Q: A phenylalanine in a loop of the target, a DinB superfamily protein from Chitinophaga, lies between a helix and the tail of a 65-residue minibinder.

The target sequence is: MESQLTNTPTLQLLPEFESIAAELFEVLSSFTEEDINTIPFEGSWTAGQVGEHIYKSASGISHSLQGEVKQTDRDPGQKIEAIRDVFLNFDLKFTSPEFIRPSELPHDKTLLLRCLKIIMEEIRQQAQTQDLTAICLQSVLPGFGDLTRLELNYFIIFHTQRHIHQLKKIKSYC

The starting binder is: MSMPELFLIIAGYYKGENPEKVIKKLEKAIKYLEENPEESKSDLKYAKQALQEVKEGKKPKDDQI

Computed backbone of the complex, before any changes:
């Protein structure tokens, strides 16, 4: 029966994804070449490092989305709320896995924006063509167990949204 | 519950919870994950990373998830 399929998660997902990607590009573009590489306060990443971290995270997720999958009978969006609660609770602090931490090297603004546009478009195209109800078997993301493609896409949205909030904080020091 | 237990343990450390209590919680989580192989291997790797950092007294830079 297809009654659940008429509530198309892809249609809701794509507008949200496109909105967050556009906001990321707007915020990151607002930094000058100098400011993108300036430490805003002790203990903080630079805006360039935040951008690199978003790129590495999105790249890892894109790899997982293209990997082996299995079918599931569970609600394909079952874990979206838990993912949202981790990333959008700005009062809590966490650390990232080491493989997605940014380098200490200066960032080229044009190259960073270009890399981000490429990976975000790749993910957007995958969301339009892939079975979003399938569980990705090669997820490298901690803390949530097995995730469907739908849930991995919402991971990108909420993770990027958290880092947009961080970028706006960094901007206020510039 | 809306937030996974592992993230709550790590958030507690950054809010100033006693490191020895955090270590015990992480060791318990690691034991659970090792005994439940169908759980994500990324959870185990992340928990071990967190345990090592707490033992070394490291705190991450602000908002680095």
């Amino acid at each position: 029966m297809e009654s659940q399929l008429t509530n198309t998660p892809t249609l809701q997902l794509l507008p949200e994804f496109e909105s967050i990607a556009a906001e990321l590009f707007e915020v990151l573009s607002s930094f000058t070449e100098e400011d993108i590489n300036t430490i805003p306060f002790e203990g903080s990443w630079t805006a360039g490092q935040v951008g690199e971290h978003i790129y590495k995270s999105a790249s890892g997720i894109s790899h997982s989305l293209q990997g082996e999958v299995k079918q599931t009978d569970r609600d394909p969006g079952q874990k979206i709320e838990a993912i949202r609660d981790v990333f959008l609770n700005f009062d809590l602090k966490f650390t990232s896995p080491e493989f997605i931490r940014p380098s200490e090297l200066p960032h080229d603004k044009t190259l960073l924006l270009r890399c981000l546009k490429i990976i975000m478009e790749e993910i957007r195209q995958q969301a339009q063509t892939q079975d979003l109800t399938a569980i990705c078997l090669q997820s490298v993301l901690p803390g949530f167990g097995d995730l469907t493609r739908l849930e991995l896409n919402y991971f990108i949205i909420f993770h990027t949204q958290r880092h947009i909030h961080q970028l706006k904080k960094i901007k206020s020091y510039c | 519950m809306s937030m996974p237990e592992l993230f709550l343990i790590i958030a507690g450390y950054y809010k100033g919870e006693n490191p020895e209590k955090v270590i015990k919680k992480l060791e318990k989580a690691i034991k659970y994950l090792e005994e439940n192989p169908e759980e994500s291997k990324s959870d185990l790797k992340y928990a071990k990373q967190a345990l090592q950092e707490v033992k070394e007294g490291k705190k991450p830079k602000d908002d680095q998830i």

How are replacements in this binder judged?

A: All structures and binding effects come from computation, with nothing measured. Each candidate is compared with the reference, the best design so far.

Q: What does Asp43Glu + Pro60Ala do?

A: Asp43, in the binder's third helix, touches target Pro142 and hydrogen-bonds to the Gly143 backbone, while Pro60, in the tail, meets target Thr95. The candidate is predicted to bind worse. No reliable pose emerges, so the cause is unclear.

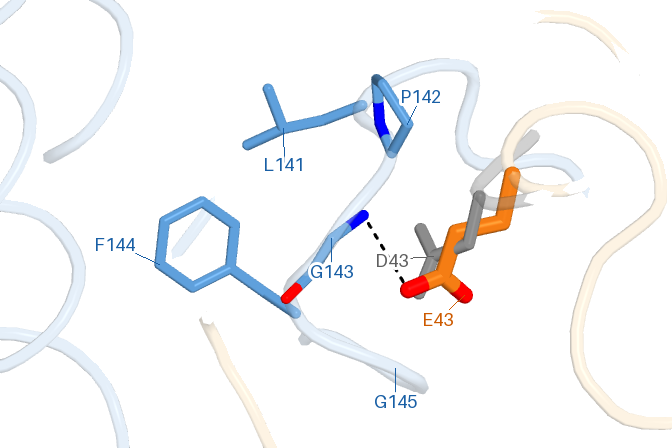
Asp43Glu beside target Pro142 and Gly143, with the old side chain gray, the new one orange and target residues blue. Each close-up shows one of several predicted models, with close polar atoms joined by dashes; the discussion ignores those that don't recur across predictions.

Q: And Ser2Ile + Glu53Arg?

A: Ser2 has no steady partner, and Glu53, in helix 3, forms a salt bridge with target Arg101. Computed binding goes down. The binder's placement is uncertain, but two facing arginines could repel.

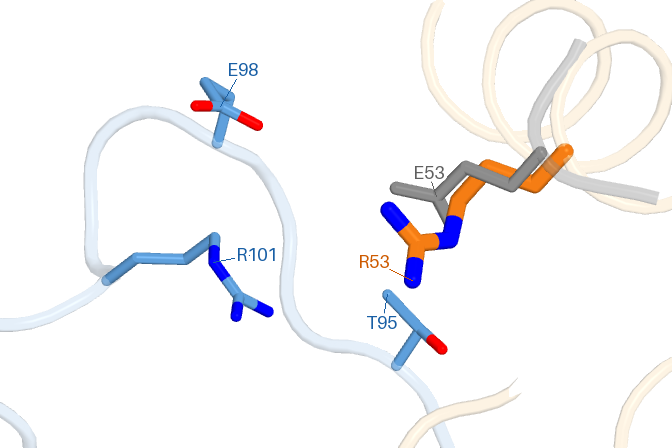
Glu53Arg near target Glu98 and Arg101.

Q: How does Tyr14Ser + Asp43Asn fare?

A: Tyr14, in helix 1, covers target Lys93, Thr95 and that central phenylalanine, Phe94. Asp43 bonds to target Gly143. This is a predicted loss, without a trustworthy pose. Removing either the ring or the charge might be responsible.

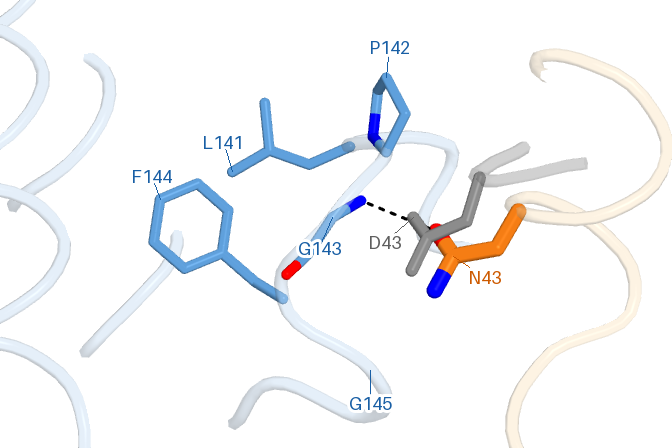
Asp43Asn beside target Pro142 and Gly143.

Q: What about Tyr14Ile + Glu53Met + Asp63Glu?

A: Tyr14 lies against target Phe94, while Glu53 and the tail's Asp63 pair with target Arg101 and Arg162, respectively. Predicted affinity is lower. The new contacts are unresolved, though aromatic packing and both salt bridges could suffer.

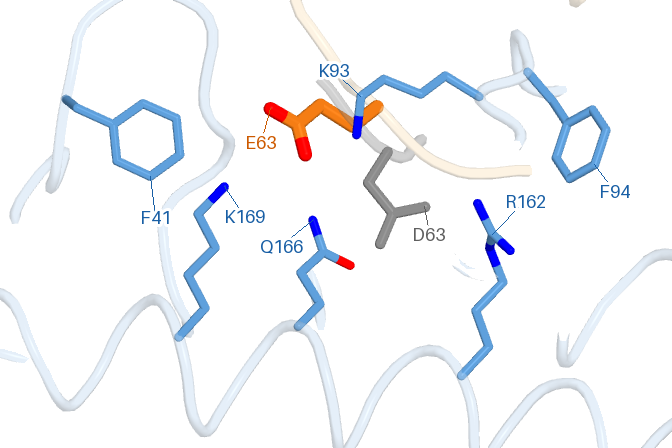
Asp63Glu near target Lys93, Arg162 and Gln166.

Q: What happens with Pro4Gly + Gln49Glu?

A: Pro4, in the opening loop, grazes target Gly143, and Gln49, in helix 3, bonds to the backbone of target Ser96 and Glu98. The pair is predicted to be advantageous and becomes the reference. Gly4 makes a backbone hydrogen bond with target Gly143, and binder Met3 reaches target Lys79 and Ala82. Glycine has flexibility and an amide hydrogen that proline lacks, which may outweigh placing Glu49 near the like charge of target Glu98.

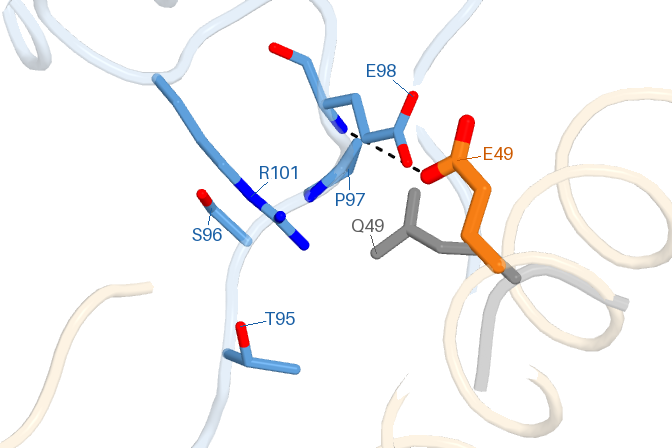
Gln49Glu beside target Ser96, Pro97 and Glu98.

Q: And Leu8Val + Glu53Arg?

A: Leu8, in helix 1, brushes target Leu92 and Phe94, and Glu53 pairs with target Arg101. Computed binding drops sharply, leaving no dependable pose. Charge reversal is again a suspect, though valine also suits helices less well than leucine.

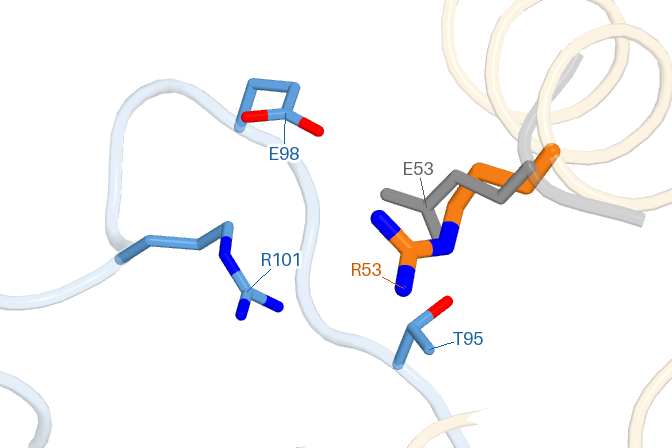
Glu53Arg with target Thr95, Glu98 and Arg101.

Q: What does Gln64Lys + Ile65Asn do to the tail?

A: Gln64 touches target Trp45 and makes backbone bonds with Phe94 and Ser96. Ile65 nestles against target Phe87, Phe94 and Arg162. The candidate is predicted to bind far worse. Its pose is uncertain, but polar asparagine probably suits those aromatic neighbours poorly.

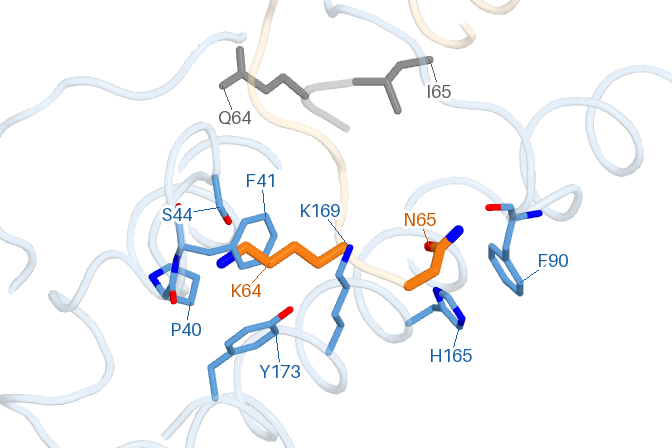
Gln64Lys + Ile65Asn laid onto the earlier pose, with target Phe41, Phe90 and Lys169.

Q: How about Phe7Leu + Tyr46Asn + Glu53His?

A: Phe7, in helix 1, sits among target Val86, Phe94, Pro142 and Phe144. Tyr46, in helix 3, touches target Pro97 and Pro142 and bonds to the Thr95 backbone, while Glu53 pairs with target Arg101. A large predicted loss follows, with no settled pose. Two large rings and a salt bridge go together, so their effects cannot be separated.

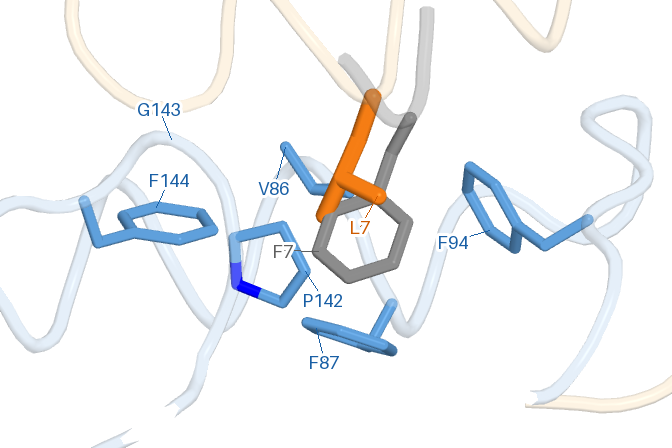
Phe7Leu among target Val86, Phe94 and Phe144.

Q: And Ile10Val + Lys45Glu?

A: Ile10, in helix 1, touches target Phe94, whereas Lys45, in helix 3, has no lasting contact. Predicted affinity is lower. Val10 still reaches that ring, but binder Phe7 loses target Gly143 while gaining Phe87, and binder Ser40 loses target Gly145. These shifts offer no clear explanation.

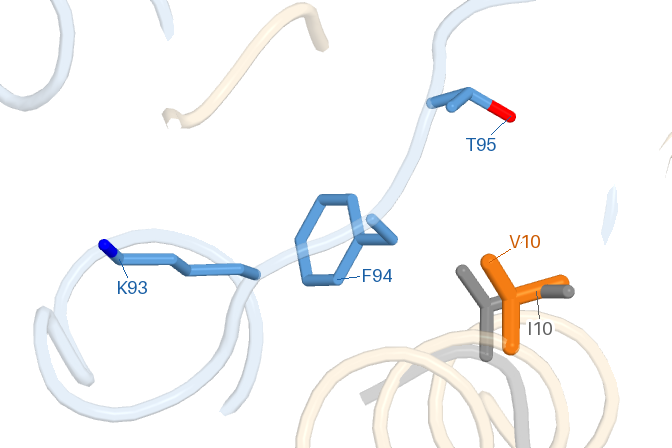
Ile10Val beside target Phe94.

Q: What comes of Asp43Thr + Ile65Val?

A: Asp43 bonds to target Gly143, and Ile65 rests against target Phe87 and Phe94. The combination is predicted to be very damaging. Without a credible pose, a lost hydrogen bond and reduced packing are only possibilities.

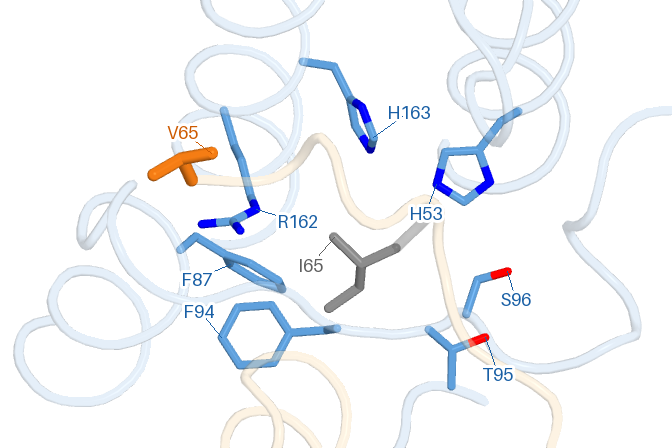
Ile65Val laid onto the earlier pose, near target Phe87, Phe94 and Arg162.

Q: What about Met3Glu + Ser42Tyr + Lys61Phe?

A: Met3 touches target Lys79 and Ala82. Ser42, in helix 3, bonds to the backbone of target Ser139 and Val140, and the tail's Lys61 pairs with target Glu42. Computed binding falls steeply. The geometry is unresolved, but tyrosine may crowd the target's loop, and phenylalanine cannot keep the salt bridge.

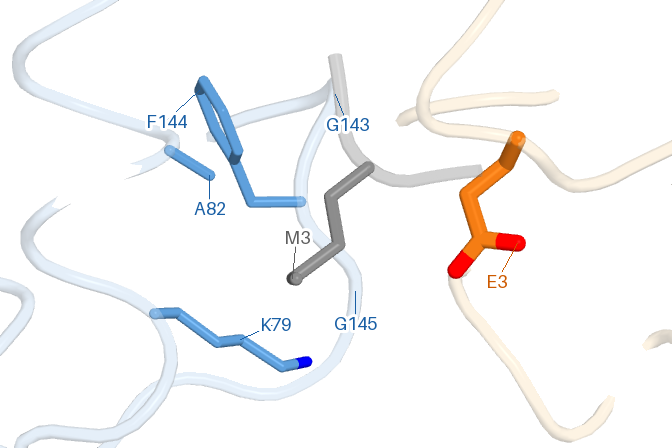
Met3Glu laid onto the earlier pose, near target Lys79 and Ala82.

Q: And Met3Asp alone?

A: Met3 again starts against target Lys79 and Ala82. This candidate is predicted to bind better and is carried forward. Asp3 forms a salt bridge with target Lys79 and touches Phe144, while binder Phe7 gains target Phe87. Matching the lysine's charge is the likely benefit. The earlier glutamate may have been too long, or masked by its companions.

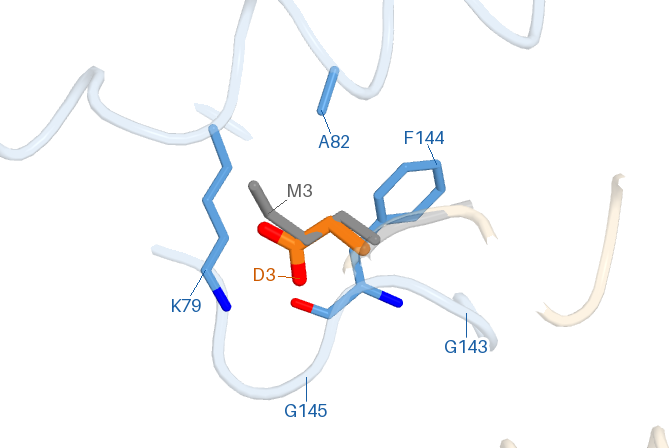
Met3Asp near target Lys79 and Phe144.

Q: How does Ser40Lys + Pro60Leu compare?

A: Neither loop residue holds a steady contact in the current reference. Computed binding goes up, and both replacements stay. Lys40 bonds to the backbone of target Leu141 and Gly145, and Leu60 lies against target Phe94 and Thr95. Longer side chains seem to bridge gaps, though either could account for the gain.

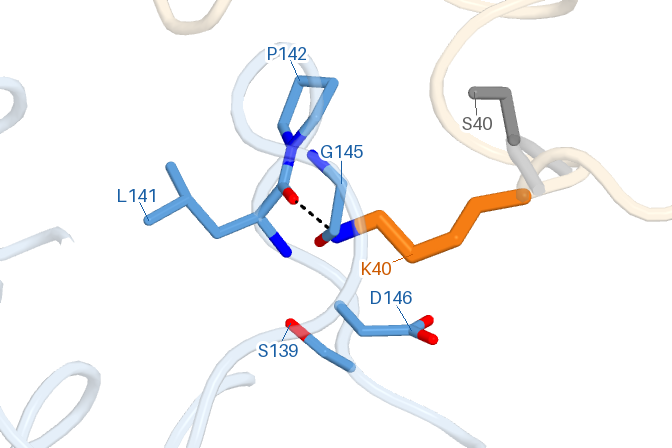
Ser40Lys beside target Leu141 and Gly145.

Q: What does Tyr46His do?

A: Tyr46 spans target Pro97 and Pro142 and bonds to the Thr95 backbone. Predicted affinity is much lower. Histidine keeps both proline contacts and adds target Ser96, but loses the hydrogen bond, and binder Glu53 and Lys58 no longer press against target Thr95. That suggests tyrosine's reach and hydroxyl matter.

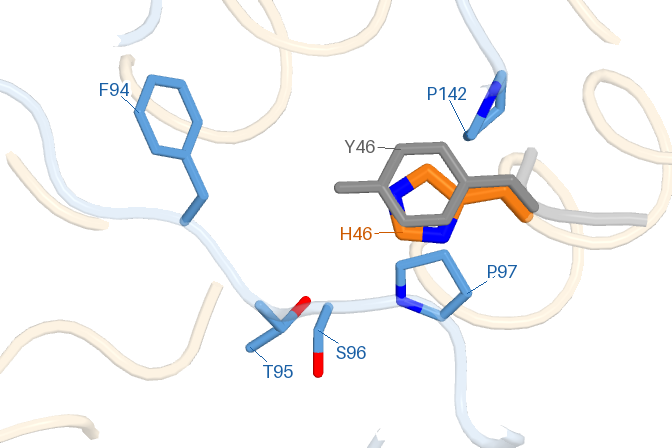
Tyr46His among target Thr95, Pro97 and Pro142.

Q: And Lys15Gln + Glu49Gln + Lys61Pro?

A: Lys15, in helix 1, skims target Asp91 and Leu92, Glu49 sits near target Glu98, and Lys61 pairs with target Glu42. The result is a predicted gain and a new reference. Gln15 bonds to the target's Asp91 backbone, the restored Gln49 to its Ser96 and Glu98 backbone, and Pro61 meets its Lys93 and Phe94. Relief of charge repulsion may contribute, but no replacement is isolated.

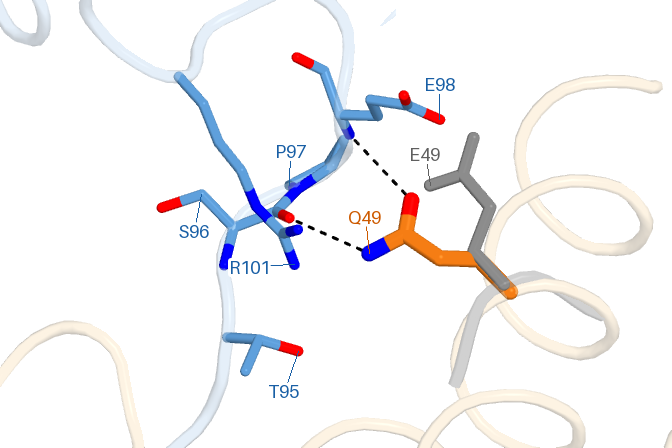
Glu49Gln beside target Ser96, Pro97 and Glu98.

Q: What about Asp43Glu by itself?

A: Asp43 still touches target Pro142 and bonds to Gly143. The replacement is predicted to be strongly damaging. Glu43 bonds to the backbone of target Gly143, Phe144 and Gly145, but binder Lys40 loses its hold on target Leu141 and Gly145. The longer acid may displace the lysine from that loop.

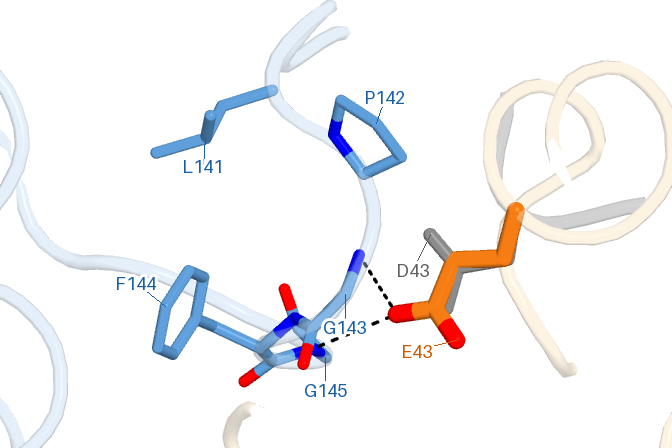
Asp43Glu along target Leu141 to Gly145.

Q: And Asn18Asp + Lys45Glu?

A: Neither Asn18, in a loop, nor Lys45 steadily touches the target. The candidate is predicted to bind worse. The new residues find no partners either, and binder Pro61 gives up target Lys93 and Phe94 to binder Leu60. Added negative charge might act indirectly, but the contacts do not settle it.

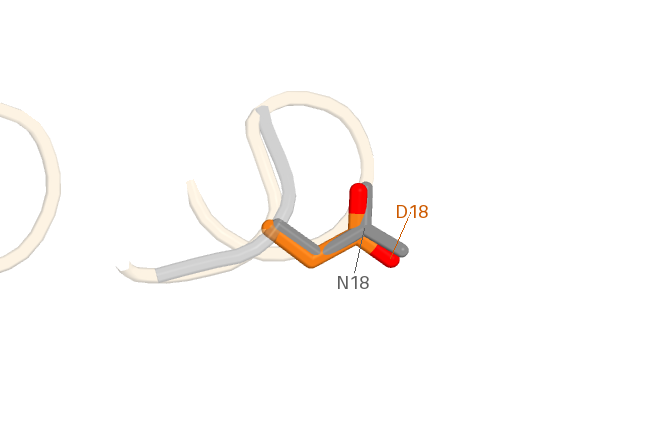
Asn18Asp, with no target residue close enough to draw.

Q: Which design is best overall?

A: It carries Met3Asp + Pro4Gly + Lys15Gln + Ser40Lys + Pro60Leu + Lys61Pro and is predicted to bind far better than the start, with a confidently modelled interface.

Its sequence is: MSDGELFLIIAGYYQGENPEKVIKKLEKAIKYLEENPEEKKSDLKYAKQALQEVKEGKKLPDDQI

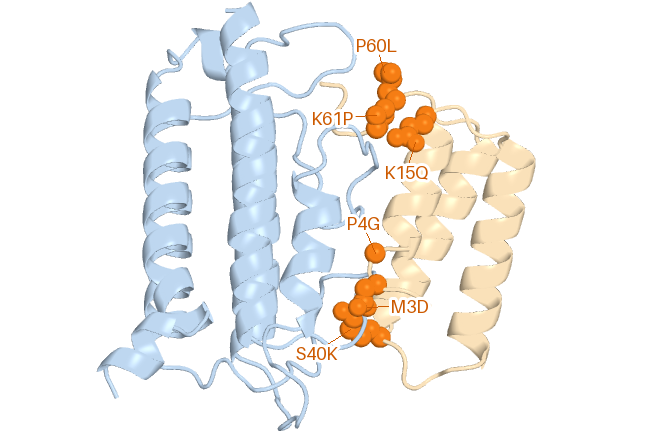
The final complex, with the target pale blue, the binder pale orange and side chains that differ from the start as orange spheres.

Q: What does this target want from a binder?

A: The predictions favor hydrophobic cover around target Phe94, supplied by binder Phe7, Ile10 and Tyr14, along with hydrogen bonds to the target's loop backbones. Single replacements give the firmest evidence: binder position 46 prefers tyrosine to histidine, 43 prefers aspartate to glutamate, and 3 benefits from aspartate facing target Lys79. Binder Gly4, Gln15, Lys40, Leu60 and Pro61 have support only in combination.

Grouped replacements also caution against shrinking the binder's aromatic residues, removing the acid at 53, adding one at 45, enlarging Ser42 or replacing Ile65, although the tail's modelled partners vary between designs. Above all, the predictions favor side chains sized to reach the target's loops without dislodging their neighbours.